# Side-chain replacements in a nanobody designed against a plant WD40 domain

The target was an anaphase-promoting complex subunit 4 WD40 domain-containing protein from Mesangiospermae.

Target sequence: MEGIRYYEKGALALSGMPDAQSKPVLLCSLNDNTVRLYDLPSFSDRGRIFSKQEIRAIQAGPGGLFFTGDGTGELKVWQWVIDGSQTK

Starting nanobody (numbered sequentially along the chain): QVQLVESGGGLVQAGGSLRLSCAASRSVFSPILLGWYRQAPGKQRELVADITIDGSTNYADSVKGRFTIARDNAKNTAYLQMNSLKPEDTAVYYCNAQLREGIYKILWGQGTQVTVSS

Co-folded model of the target and the binder:
Amino acid sequence: MEGIRYYEKGALALSGMPDAQSKPVLLCSLNDNTVRLYDLPSFSDRGRIFSKQEIRAIQAGPGGLFFTGDGTGELKVWQWVIDGSQTK
Amino acid sequence: QVQLVESGGGLVQAGGSLRLSCAASRSVFSPILLGWYRQAPGKQRELVADITIDGSTNYADSVKGRFTIARDNAKNTAYLQMNSLKPEDTAVYYCNAQLREGIYKILWGQGTQVTVSS
């Protein structure tokens, strides 16, 4: 795996996890109100989450779920969706 | 399952314009973040532009001044106006949305081809 670019003090949380198709994804919460998502090992941009309250925790869950926790204590549950390259 | 449907792609001469649209397959509340990504053959997918529910926008440096993202919450639609198109803008363009339907999801569209000829 290529080295991860390290931003000054801006990374709040990191988590690696499989998506709904068992492909590895890196999630990196930054202090710009985003969580950046990257396919691994390519580091191809896989989108991002916007959150007005900074995400401080990211954890994989069972059954294609993952969780985020923000600075107010709010927990959000996310579902990995089979990506838009589905064959239909 | 809600799907995102892109339209407005096609073949255009360099210097021309296109307007892409992205609509949800059914009526849902306004997405928290709407965005456009693109992927050219042999290249990694990259963010082009996104817009938050409160109207804040972000653009890739390569498209600033030429592309404009907008959203119409009444129609649950995002638009990407692409002006002064260049051959290097040739790619499949994907709509992406952060929304809540029961729980939170990130959705991708199937993509629409944009080809800019010299």

All structures and binding outcomes described here were computed rather than measured.

## Trial 1

With L99→I/I106→L in place, the binder was predicted to bind better than the starting design. In CDR3, L106 kept isoleucine's contacts with target I49 and W78 and also reached target L37, whereas position 99 made no persistent contact in either form. Binder R45 gained a backbone hydrogen bond with target D45. Fuller hydrophobic packing may have helped, although neither replacement was tested alone. This variant became the incumbent.

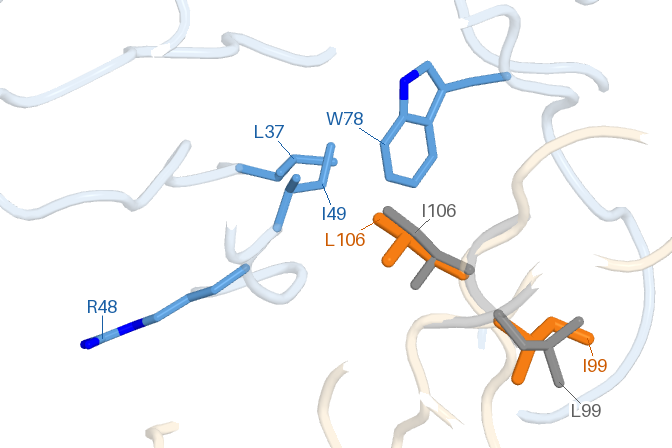
I106→L and L99→I near target L37, R48, I49 and W78, with old side chains gray, new ones orange and target residues blue. Throughout, dashed lines are the polar contacts of just the one model drawn; only those that persist from model to model count as bonds in the text.

## Trial 2

The predicted change in binding for L33→F/L107→N was a large decrease from the incumbent. Binder L33 (CDR1) had rested against target R48 and F50, and L107 (CDR3) against target V81. The variant could not be placed reliably on the target, leaving the cause unresolved.

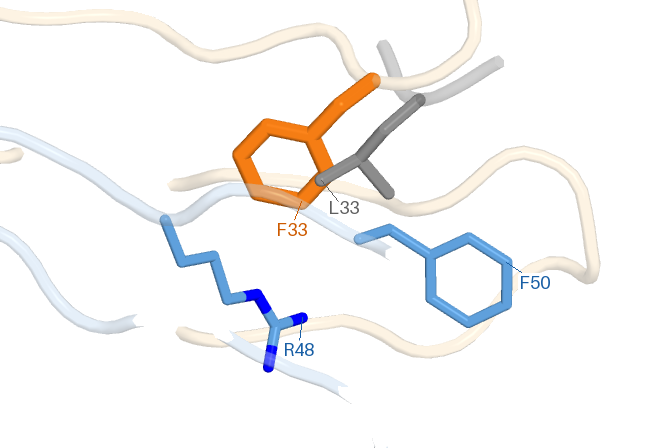
L33→F with target R48 and F50.

## Trial 3

Introducing L33→F/D54→Y lowered predicted affinity. Binder F33 still met target R48 and F50, but in CDR2, Y54 traded aspartate's salt bridge with target K52 for packing against F50. Binder R45 also lost its backbone hydrogen bonds, and L106 its contact with target I49. The added rings apparently did not compensate for these losses.

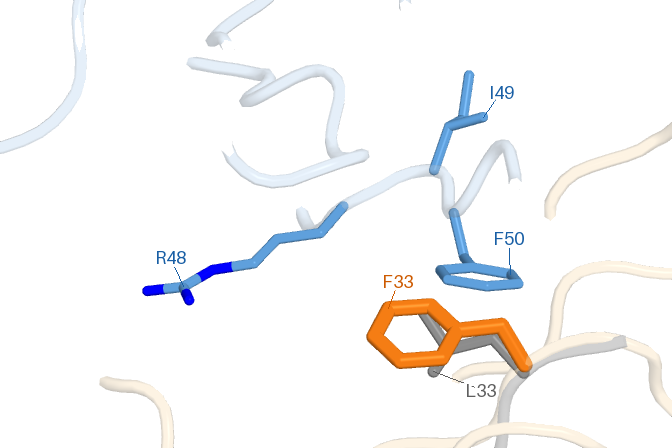
L33→F with target R48, I49 and F50.

## Trial 4

With D50→Y in place, the binder was expected to bind less well. This CDR2 residue grazed target R48 as aspartate and target T34 as tyrosine. Such marginal contacts explained little, although a negative charge near R48 may have been useful.

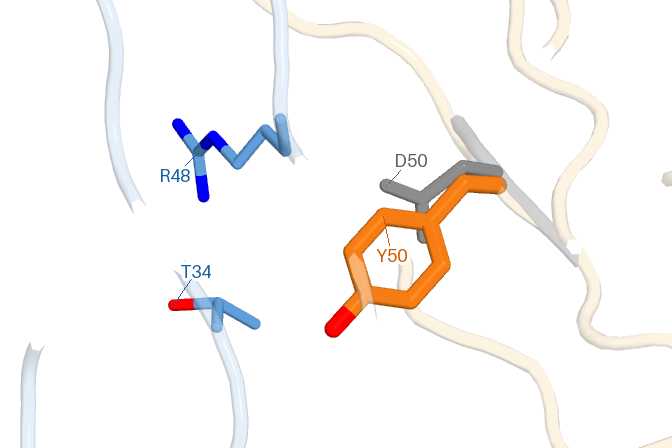
D50→Y with target T34 and R48.

## Trial 5

For L107→I, computed binding was essentially unchanged. Both isomers lay against target V81, suggesting that either hydrophobic shape suited this contact. The incumbent kept L107.

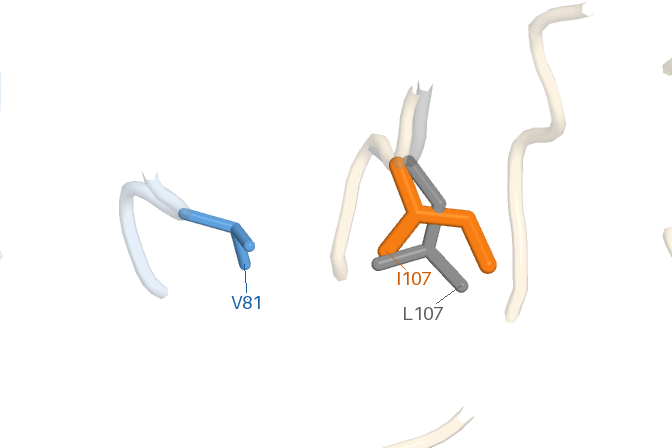
L107→I with target V81.

## Trial 6

Introducing Y104→S/L106→G reduced predicted affinity. In CDR3, Y104 had packed against target K76 and W78 and formed backbone hydrogen bonds with target V77 and Q79, while L106 had covered target L37, I49 and W78. Neither small residue held a lasting contact, and the binder adopted another pose, consistent with the loss of a hydrophobic anchor.

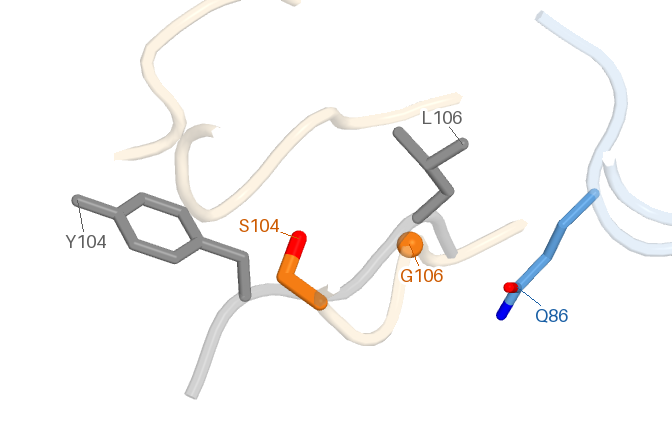
L106→G and Y104→S with target Q86, the old binder overlaid on the new pose.

## Trial 7

Carrying Q98→V/L106→V, the binder was predicted to bind far worse. Its CDR3 residue Q98 had touched target I49 and W78 and hydrogen-bonded to the backbone of target F50. Valine cannot form that side-chain bond and is shorter than either original residue, but without a dependable pose these explanations remained tentative.

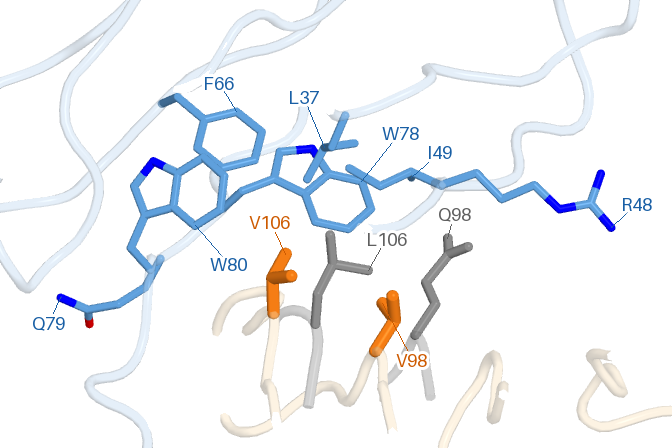
L106→V and Q98→V with target L37, I49, W78 and neighbouring residues.

## Trial 8

The computed effect of Y104→R was a large drop in binding. Arginine retained tyrosine's packing and backbone bonds but brought a positive charge close to target K76, and binder L106 lost contact with target W78. Repulsion and loss of the ring probably outweighed gains elsewhere, including a salt bridge from binder D50 to target R48.

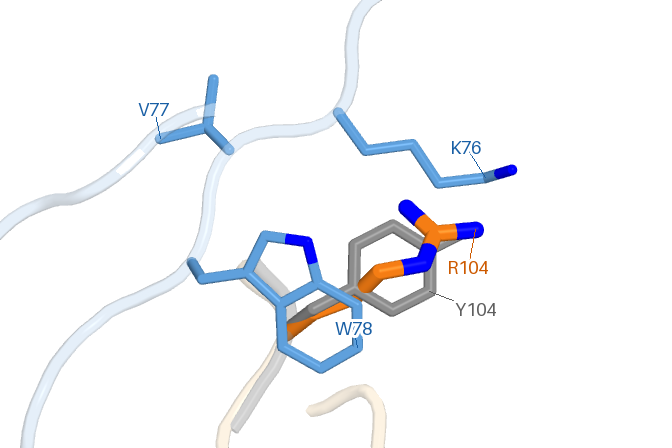
Y104→R with target K76, V77 and W78.

## Trial 9

Introducing I53→V left predicted affinity about the same. Neither side chain at this CDR2 position engaged the target consistently. Binder W108 gained a backbone hydrogen bond to target D83 without evident benefit, and the incumbent was retained.

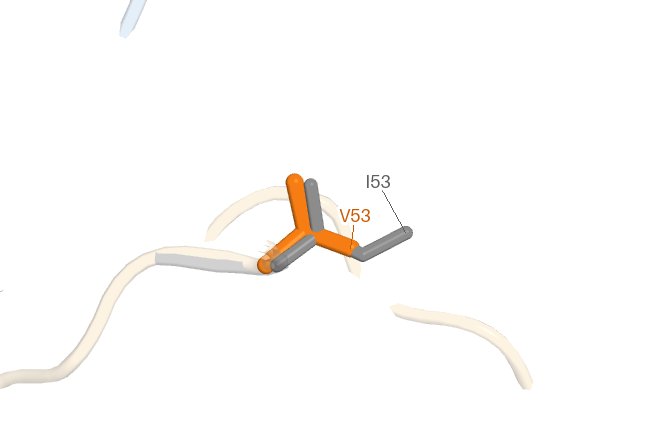
I53→V, with no target residue close enough to be drawn.

## Trial 10

With D54→Q in place, modelled binding was weaker. Neutral glutamine lost the salt bridge to target K52 and found no stable substitute. Together with trial 3, this suggested that the negative charge mattered.

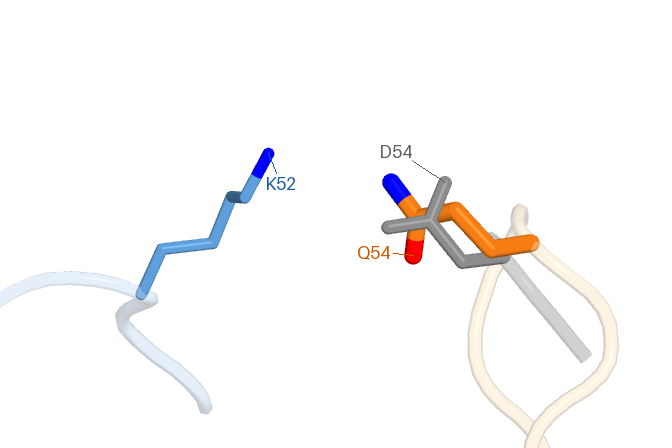
D54→Q with target K52.

## Trial 11

The predicted change for Y104→Q was a decrease in binding. Glutamine preserved the backbone bonds and contacts with target K76 and W78. Elsewhere, binder I32 reached target F50 while W108 left target G47. Since glutamine is uncharged, the result suggested that the aromatic ring itself contributed, beyond avoiding repulsion.

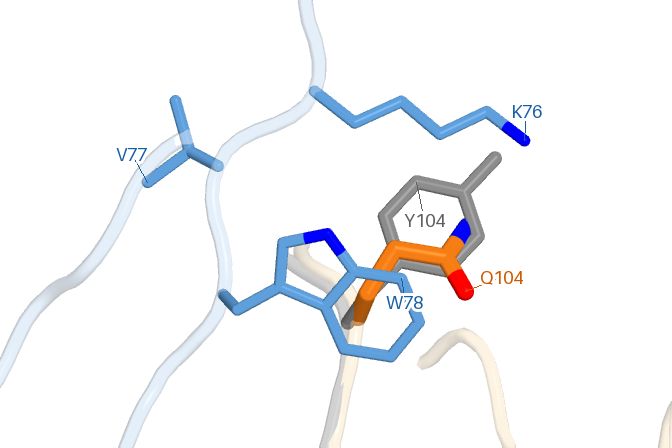
Y104→Q with target K76, V77 and W78.

## Trial 12

Introducing T52→S sharply lowered predicted affinity. In CDR2, threonine had leaned against target F50, whereas serine made no sustained contact. The two differ only by a methyl group, which probably supplied nonpolar packing against the ring.

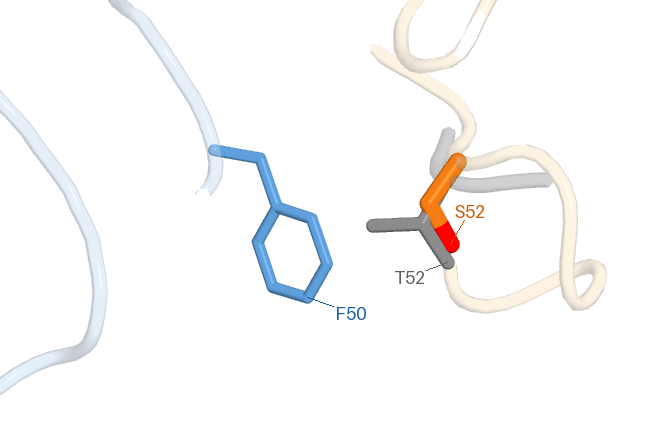
T52→S with target F50.

## Trial 13

With I103→R in place, the binder was predicted to bind better. This CDR3 arginine kept isoleucine's contacts with target V77 and Q79, extended to target L65 and hydrogen-bonded to Q79. Its long aliphatic stem and polar tip seemed to suit this mixed surface, although binder R45 lost its backbone-to-backbone bond with target D45. The variant became the incumbent.

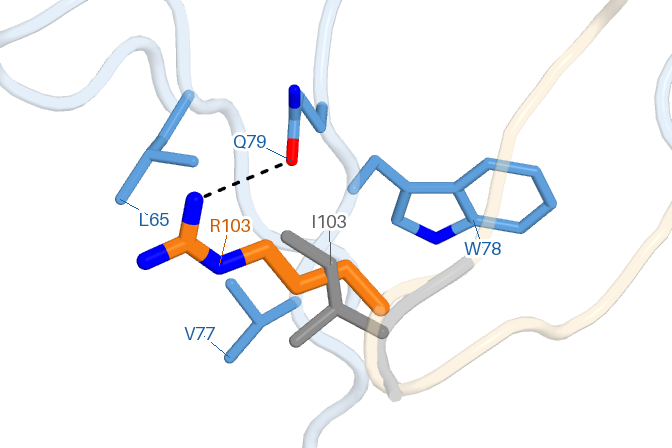
I103→R with target L65, V77, W78 and Q79.

## Trial 14

For D50→Y/Y104→W, computed binding fell relative to the new incumbent. Binder W104 reproduced tyrosine's contacts, while Y50 only brushed target T34 and R48. Binder Y37 gained a hydrogen bond to the backbone of target R48, but L106 lost target W78. D50→Y was the likelier cause, having been unfavorable alone in trial 4.

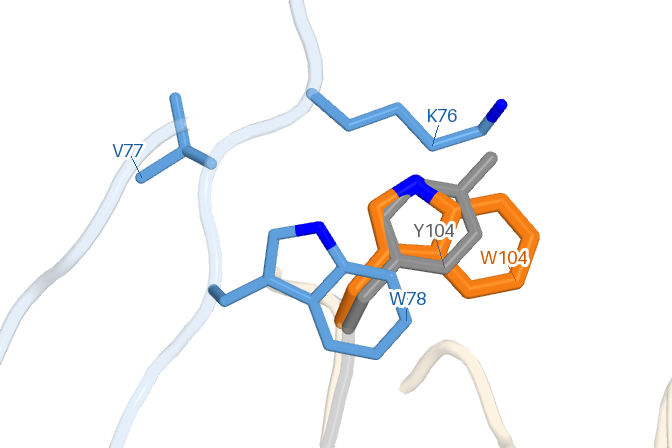
Y104→W with target K76, V77 and W78.

## Trial 15

Introducing Y104→W alone left predicted affinity essentially unchanged. Tryptophan maintained the backbone bonds and packing against target K76 and W78, although binder Q98 no longer packed against target F50. Either aromatic residue thus appeared suitable, further implicating D50→Y in trial 14. The incumbent kept Y104.

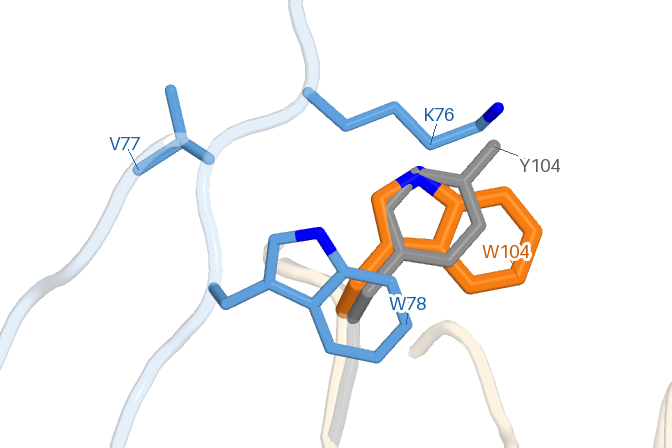
Y104→W alone, with target K76, V77 and W78.

## Trial 16

With N58→P/K105→E in place, the binder was expected to bind far worse. Position 58 (CDR2) remained in marginal contact with target R48, while E105 (CDR3) kept target V81 but lost Q79. Binder D50 gained a salt bridge to target R48, but D54 lost its own to target K52, and L33 left target F50. Proline's rigidity and the charge reversal were both possible causes.

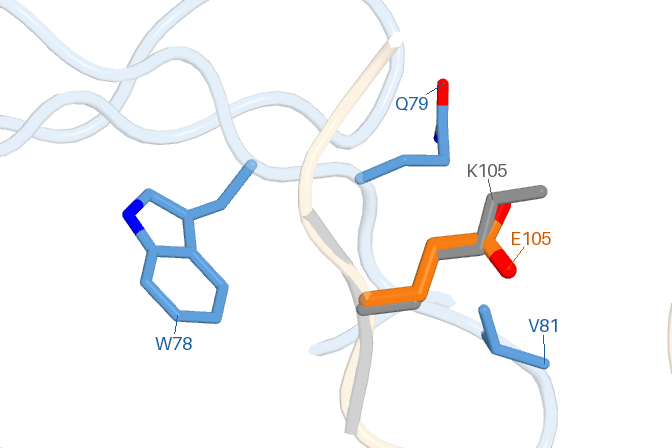
K105→E with target W78, Q79 and V81.

## Trial 17

The predicted change for L106→I/L107→S was a large decrease in binding. Binder I106 no longer reached target L37, and S107 merely skimmed target V81 and D83. Binder L33 and W108 also lost packing. New contacts with target R48 and S85 apparently failed to offset the reduced hydrophobic coverage, although the replacements' separate effects were unresolved.

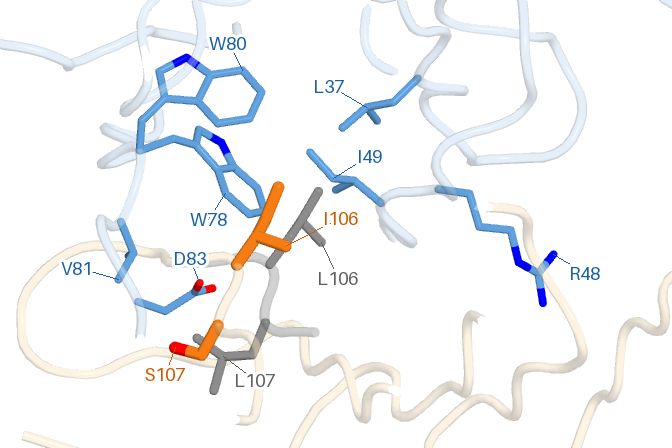
L106→I and L107→S with target L37, I49, W78, V81 and neighbouring residues.

## Final design and target preferences

The best design came from trial 13 and carried L99→I/I103→R/I106→L. It had a confidently modelled interface and was predicted to bind far better than the starting nanobody.

Final sequence: QVQLVESGGGLVQAGGSLRLSCAASRSVFSPILLGWYRQAPGKQRELVADITIDGSTNYADSVKGRFTIARDNAKNTAYLQMNSLKPEDTAVYYCNAQIREGRYKLLWGQGTQVTVSS

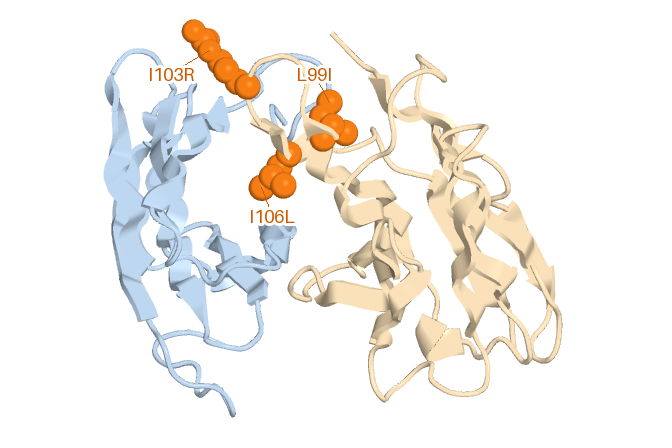
The final complex, with the target pale blue, the binder pale orange and side chains that differ from the start as orange spheres.

The predictions favored a CDR3 that paired its backbone with target V77 and Q79 and covered the adjacent hydrophobic surface. Preferred binder residues were tyrosine or tryptophan at 104, against target K76 and W78; arginine at 103, reaching target L65 and Q79; and leucine or isoleucine at 107, against target V81. Leucine at 106, spanning target L37, I49 and W78, also appeared favorable, although it was never varied alone.

Around target F50, the predictions favored retaining binder T52, with D54 paired to target K52 and D50 near target R48. Binder L33, Q98 and K105 also made contacts, but were replaced only in unfavorable pairs. Framework residues Y37, Q44, R45 and W108 completed the interface untested.

The predictions disfavored arginine or glutamine at binder position 104, tyrosine at 50, loss of the methyl group at 52 or the charge at 54, and combinations that shrank the hydrophobic side chains of CDR3.